# Refining a nanobody against the ferric uptake regulation protein

The target was the ferric uptake regulation protein of Pseudomonadota, which controls bacterial genes for iron acquisition. The nanobody's site lay mainly on helices, with contributions from loops and a strand.

Target sequence: MHDHAAGHAHDHASHEDVLGRAERLCRERDLQFTRLRRDVLETIAAESKPMGAYDIAERLSGGGKRVAAVSVYRALDFLTEHGLVHRIASRNAFVSCGHDHGERDGLLFLICRSCGGIDELTSPAIESQLDRAVTEAGFTPTSRIIEVEGECGACRKRDGHTAR

Starting nanobody: EVQLVESGGGVVQPGGSLRLSCAASGSTIIFDIMYWYRQAAGIERELIATIKSGGSTEYVDSVKGRFTISRDNSENTMYLQMNSLRAEDTGLYYCAAMKIGPYRSEEYWGQGTLVTVSS

Predicted structure:
């Protein structure tokens, strides 16, 4: 199977135990999975669309409890560093990690302009070509973000379906 | 390279006022969030006020109505106007700022300025 070629699948049923994965990962790596880190991840995982840190902080605030956005950003940095959430740079927002994939995978995000949905795609072929181009330019990358905006298949079907 | 420098701390009587300033040097970065922490003796740091680059603010209940945070983006400076000061406001006040980048958040801290409220 070419799972990374599955494209616009917005089926997140395979991600039903995001908190369980996070707990196992933190235990295996001897990391602190604080209440705030758990709450932030749970809030993101409950949504199919990207969430910004201010929206997360607002959602976590209530019943006399106030959660500051800067604290949420610290939690998000932790979660992103360990592959539990992904930063969507073009939206200044975050999604939970949809797949169990290693740090070495070439990860791309497909962003639907119509519904705001995010799909993850891995492509070792794209990763290899990008590395080659960067190396030929004499550049040593420390990180990369690949985001592609367009329209998902579901939205194309809904919109009367002219091929694009 | 980027440094946050607090000023304006000092000794003041209960009911008095102080104005703290936090100037960023070494960069023209416009920070996404700037904020103040305070630390009283024997207590962990407490976030007391935040201000976003767009100007919106948040405060903890203990300072609402008494403290006003503001910022001047053209001077890359943040202020904390502290009125009706109480003994429990005594502590070390830290300026902090966060720049939200495409890869990670970067957080910067000042050294702190001491505020003493004593009768």
């Amino acid at each position: 199977m070419h799972d990374h070629a599955a494209g616009h699948a917005h089926d997140h049923a395979s991600h039903e135990d995001v908190l369980g994965r996070a707990e196992r990962l933190c235990r295996e790596r001897d990391l602190q999975f604080t209440r705030l880190r758990r709450d932030v991840l749970e809030t993101i995982a409950a949504e199919s669309k990207p969430m910004g840190a201010y929206d997360i902080a607002e959602r976590l605030s209530g019943g006399g409890k106030r959660v500051a956005a800067v604290s949420v950003y610290r939690a998000l940095d932790f979660l992103t560093e360990h592959g539990l959430v992904h930063r969507i740079a073009s939206r200044n927002a975050f999604v939970s990690c949809g797949h169990d994939h290693g740090e070495r995978d070439g990860l791309l995000f497909l962003i639907c302009r119509s519904c705001g949905g995010i799909d993850e795609l891995t492509s070792p072929a794209i990763e290899s070509q990008l590395d080659r181009a960067v190396t030929e330019a004499g550049f040593t990358p420390t990180s990369r973000i690949i985001e592609v905006e367009g329209e998902c298949g579901a939205c194309r079907k809904r919109d009367g379906h002219t091929a694009r | 390279e980027v440094q946050l420098v607090e000023s304006g701390g000092g000794v003041v009587q209960p009911g008095g006022s102080l104005r703290l300033s936090c100037a960023a040097s070494g960069s023209t970065i416009i920070f996404d969030i700037m904020y103040w922490y305070r630390q009283a003796a024997g207590i962990e740091r407490e976030l007391i006020a935040t201000i976003k680059s767009g100007g919106s603010t948040e405060y903890v209940d203990s300072v609402k109505g008494r403290f006003t945070i503001s910022r001047d983006n053209s001077e890359n400076t943040m202020y904390l106007q502290m009125n009706s000061l109480r003994a429990e406001d005594t502590g070390l006040y830290y300026c902090a700022a966060m720049k939200i980048g495409p890869y990670r958040s970067e957080e910067y801290w000042g050294q702190g300025t001491l505020v003493t409220v004593s009768s």

All structures and outcomes here were computed, not measured. Residues are numbered sequentially along each chain, rather than by an antibody scheme. Each round made one replacement in the working design, the best binder so far.

## Round 1: Arg104Asn

Arg104, in the binder's CDR3, only grazed target Asp77 and Arg87. The complex bearing Arg104Asn was predicted to be about as tight as the starting one, so arginine stayed.

Asparagine grazed the same pair, suggesting that this side chain contributed little. A new backbone hydrogen bond from binder Tyr59 to target Arg66 brought no evident benefit.

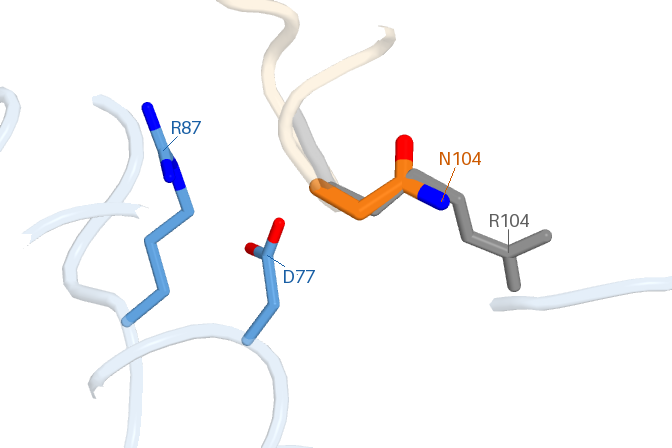
Arg104Asn, with the old side chain in gray, the new one in orange, and target Asp77 and Arg87 in blue. These views use one predicted model apiece and draw its polar contacts as dashes; a bond that most other predictions lack is treated as absent in the text.

## Round 2: Ile100Leu

Ile100 of CDR3 rested against target Tyr73. Modelling suggested that Ile100Leu hindered recognition, and it was dropped.

The variant could not be placed reliably. Since leucine differs only in where it branches, the fit against the tyrosine may have depended on isoleucine's shape.

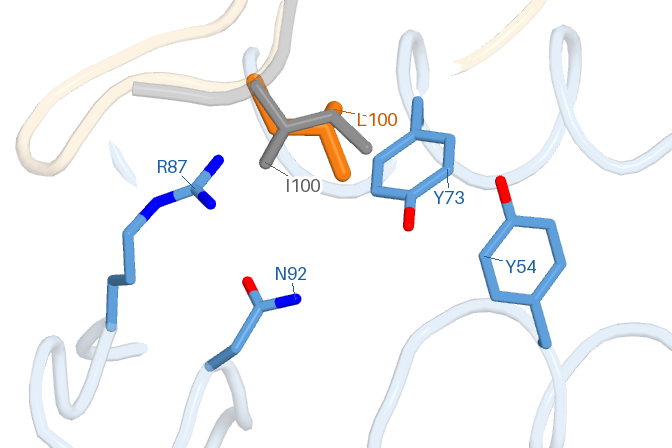
Ile100Leu with target Tyr54, Tyr73, Arg87 and Asn92.

## Round 3: Met98Tyr

Met98 of CDR3 lay against target Val70 and Tyr73. When Met98Tyr was introduced, predicted binding declined, so methionine remained.

No dependable bound structure emerged. A rigid ring perhaps could not settle against this helix as flexible methionine did.

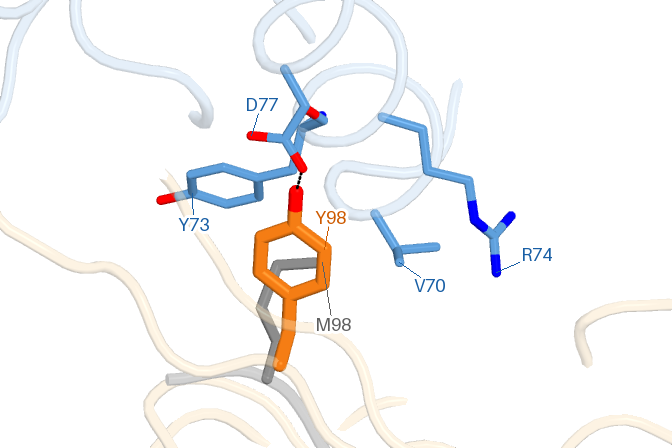
Met98Tyr with target Val70, Tyr73, Arg74 and Asp77.

## Round 4: Ile33Phe

Ile33 of CDR1 touched target Tyr54, Val70 and Tyr73. The complex bearing Ile33Phe was predicted to be tighter, and this variant became the working design.

Phenylalanine kept those contacts and reached target Ala69, while binder Glu107 gained packing against target Arg74. The broader ring probably covered this aromatic and nonpolar patch more fully.

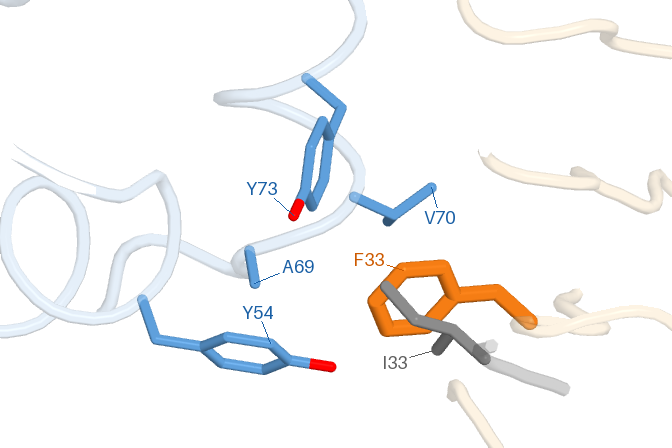
Ile33Phe with target Tyr54, Ala69, Val70 and Tyr73.

## Round 5: Glu58Gln

Glu58 of CDR2 brushed Arg66 and Ala68 in a target loop. The model suggested that Glu58Gln had little effect on recognition, and it was not kept.

Glutamine made similarly faint contacts, now including target Ala69. The negative charge had apparently been adding little.

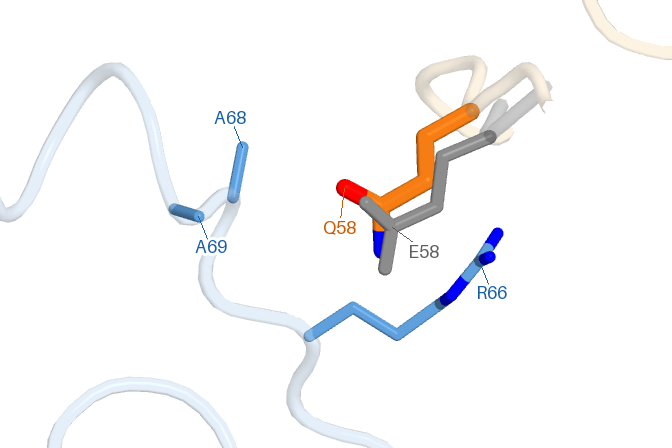
Glu58Gln with target Arg66, Ala68 and Ala69.

## Round 6: Glu58Asp

Glu58Asp shortened the same side chain beside target Arg66 and Ala68 while preserving its charge. Computed binding held steady, leaving the working design unchanged.

Aspartate formed a salt bridge with target Arg66. Such pairs often barely repay the cost of shedding water, which may explain the lack of gain.

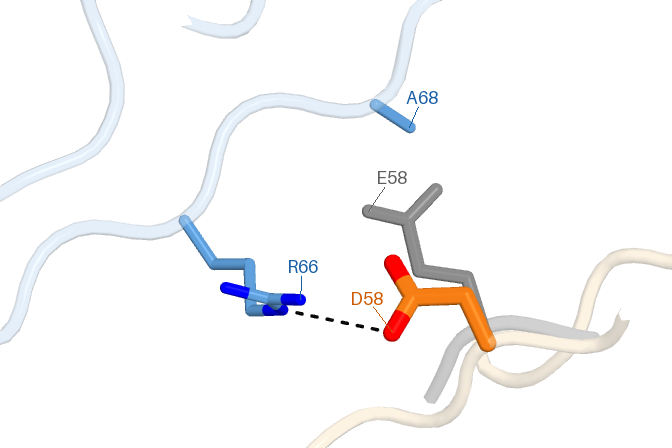
Glu58Asp with target Arg66 and Ala68.

## Round 7: Glu58Trp

Glu58Trp put a large aromatic group where glutamate had skimmed target Arg66 and Ala68. The modelled complex was tighter, and the replacement joined Phe33 in the working design.

Tryptophan lay against both residues and hydrogen-bonded to the backbone of target Arg66. This loop seemed to reward broad contact and a backbone bond more than charge pairing.

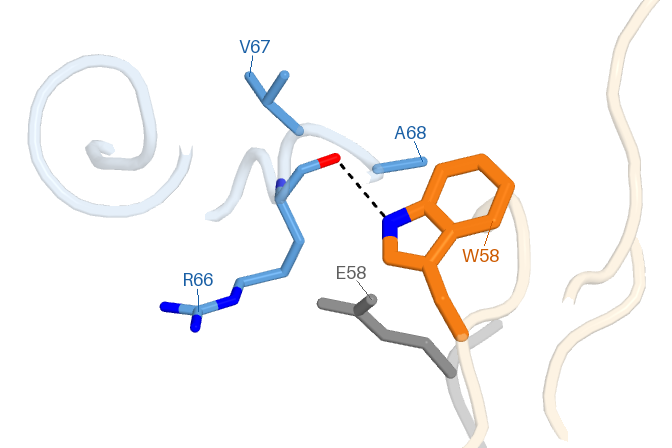
Glu58Trp with target Arg66, Val67 and Ala68.

## Round 8: Glu107Ala

Glu107 of CDR3 formed a salt bridge with target Arg74. The model indicated that Glu107Ala severely hindered recognition, so glutamate was retained.

The variant's position on the target was uncertain, but alanine cannot make that bridge. Unlike the charge pair seen with binder Asp58, this one probably anchored the interface.

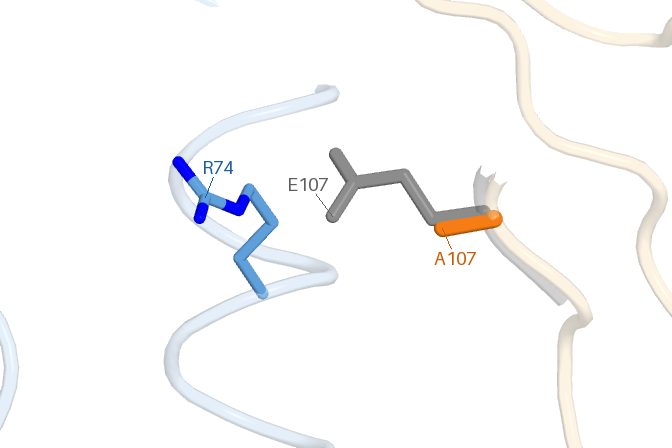
Glu107Ala, overlaid on the earlier design's pose, with target Arg74.

## Round 9: Gly101Trp

Gly101 of CDR3 hydrogen-bonded through its backbone to target Arg87. With Gly101Trp introduced, predicted binding stayed level, and glycine was kept.

The bond survived and the ring found no partner, suggesting that the backbone did the work here. Elsewhere, binder Lys64 came near the likewise positive target Arg66.

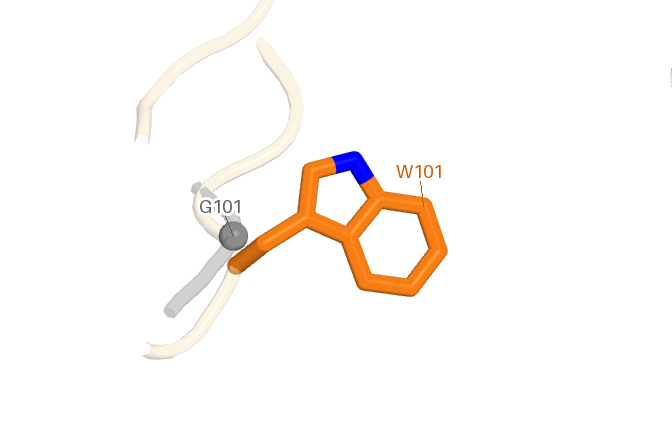
Gly101Trp, with no target residue close enough to draw.

## Round 10: Met98Arg

Met98Arg placed a positive charge where methionine met target Val70 and Tyr73. The complex was predicted to be far looser, and the replacement was discarded.

As with tyrosine, no reliable placement was found. Extra bulk may have hurt both variants, with arginine also bringing charge onto a nonpolar surface near positive target Arg74.

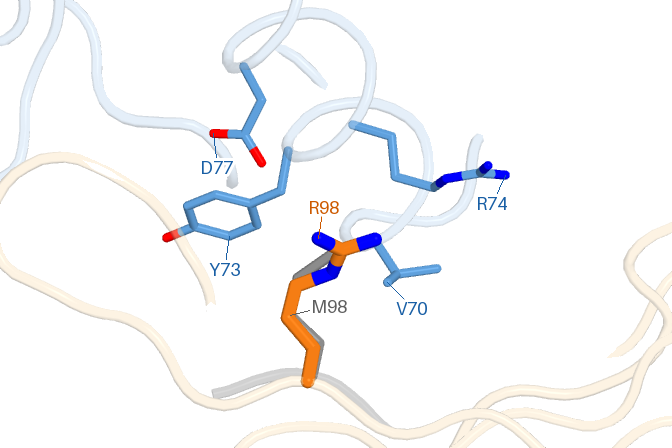
Met98Arg, overlaid on the earlier design's pose, with target Val70, Tyr73, Arg74 and Asp77.

## Round 11: Lys52Asn

Lys52 of CDR2 leaned on target Tyr54. Modelling suggested that Lys52Asn enhanced recognition, and it was carried forward with Phe33 and Trp58.

Asparagine hydrogen-bonded to that tyrosine. A short, neutral amide plausibly suited it better than a long, charged chain with more flexibility to lose.

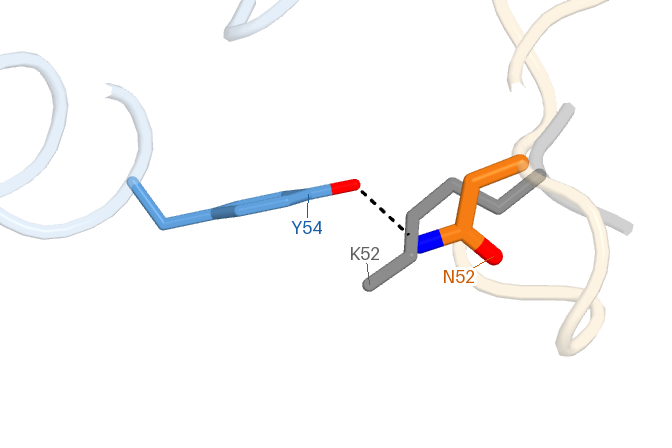
Lys52Asn with target Tyr54.

## Round 12: Ser105Thr

Ser105 of CDR3 hydrogen-bonded to target Asp77. When Ser105Thr was introduced, expected binding hardly moved, so serine stayed.

Threonine bonded to target Arg87 instead, while target Val70 lost its packing with binder Met98 and gained it with binder Thr50. These exchanges may have cancelled out.

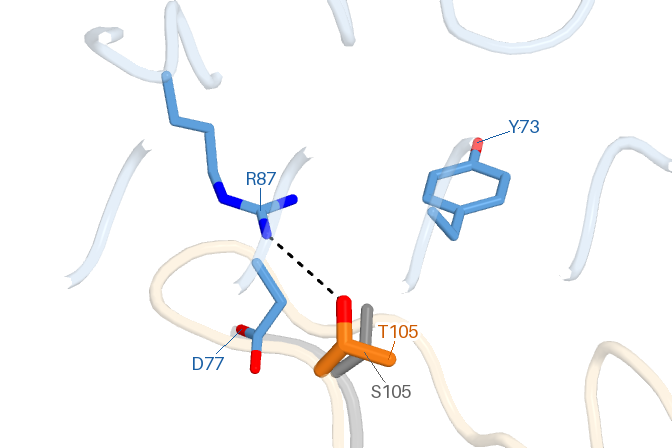
Ser105Thr with target Tyr73, Asp77 and Arg87.

## Round 13: Ile29Phe

Ile29 of CDR1 had no consistent contact with the target. The complex bearing Ile29Phe was predicted to be about as tight as before, and the working design stood.

Phenylalanine also found no steady partner, probably because this position lay outside the interface. Binder Arg104 gained a hydrogen bond to target Ser143, without apparent benefit.

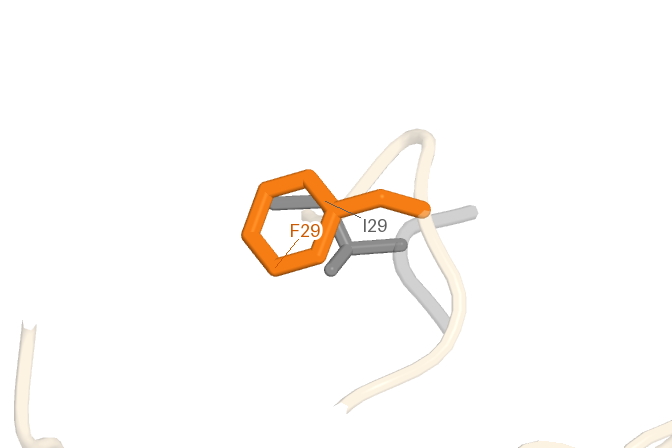
Ile29Phe, with the old binder overlaid on the new pose and no target residue near enough to draw.

## Round 14: Phe33Val

Binder Phe33 covered target Tyr54, Ala69, Val70 and Tyr73. The model suggested that Phe33Val greatly hindered recognition, so phenylalanine remained.

Valine only brushed target Tyr54, and binder Asn52 lost its hydrogen bond to that residue. The trend from valine through isoleucine to phenylalanine suggested that filling this patch mattered, and might also support neighbouring contacts.

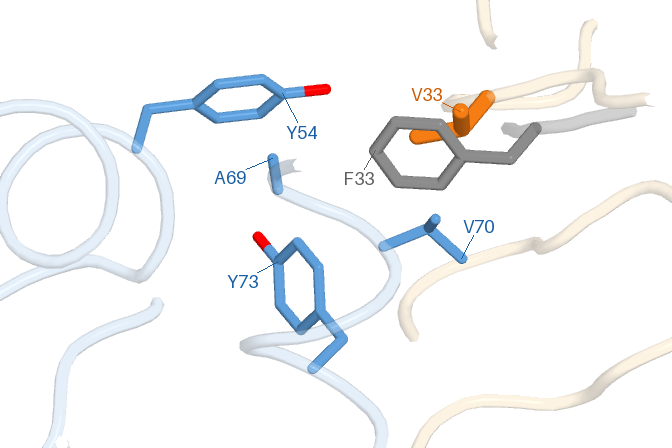
Phe33Val with target Tyr54, Ala69, Val70 and Tyr73.

## Round 15: Ser105Arg

Ser105Arg exchanged the small hydrogen-bonding partner of target Asp77 for a long, positive one. Predicted binding declined sharply, and the replacement was rejected.

Arginine formed a salt bridge with target Asp77 and pressed against it and target Tyr73, but binder Tyr103 lost its packing with target Ser143. These contacts did not fully explain so large a drop. Since threonine was tolerated, arginine's bulk may have displaced CDR3.

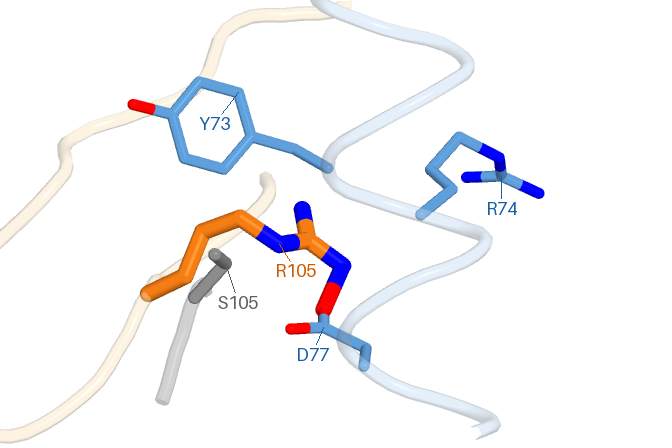
Ser105Arg with target Tyr73, Arg74 and Asp77.

## The resulting design

The best design combined Ile33Phe, Lys52Asn and Glu58Trp. It was predicted to bind far better than the starting nanobody, with moderate confidence in the modelled interface.

Final nanobody: EVQLVESGGGVVQPGGSLRLSCAASGSTIIFDFMYWYRQAAGIERELIATINSGGSTWYVDSVKGRFTISRDNSENTMYLQMNSLRAEDTGLYYCAAMKIGPYRSEEYWGQGTLVTVSS

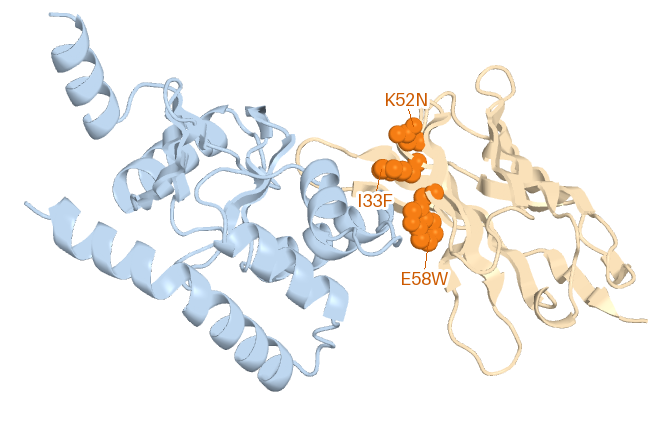
The whole final complex, with the target in pale blue, the binder in pale orange and the replaced side chains as orange spheres.

## What this target wants from a binder

The predictions favored close nonpolar packing over target Tyr54, Ala69, Val70 and Tyr73, supplied by an aromatic ring at binder position 33, flexible methionine at 98 and isoleucine at 100. Around that core, they favored a short amide at 52 for target Tyr54, tryptophan at 58 for target Arg66 and Ala68, glutamate at 107 for target Arg74, and a small hydroxyl-bearing residue at 105.

The backbone of binder Gly101 and Pro102 held target Arg87, and that of binder Thr57 held target Arg66. Binder Tyr35 met target Val70, binder Tyr37 bonded to target Arg74, and binder Tyr103 lay against target Ser143 and Ile145, though these tyrosines were never varied.

The predictions argued against shrinking binder residue 33, shifting the branch at 100, putting bulky or charged groups at 98, removing the acid at 107, or placing arginine at 105. A new salt bridge or hydrogen bond did not by itself ensure a predicted gain. The favored replacements improved local contacts while preserving the rest of the interface.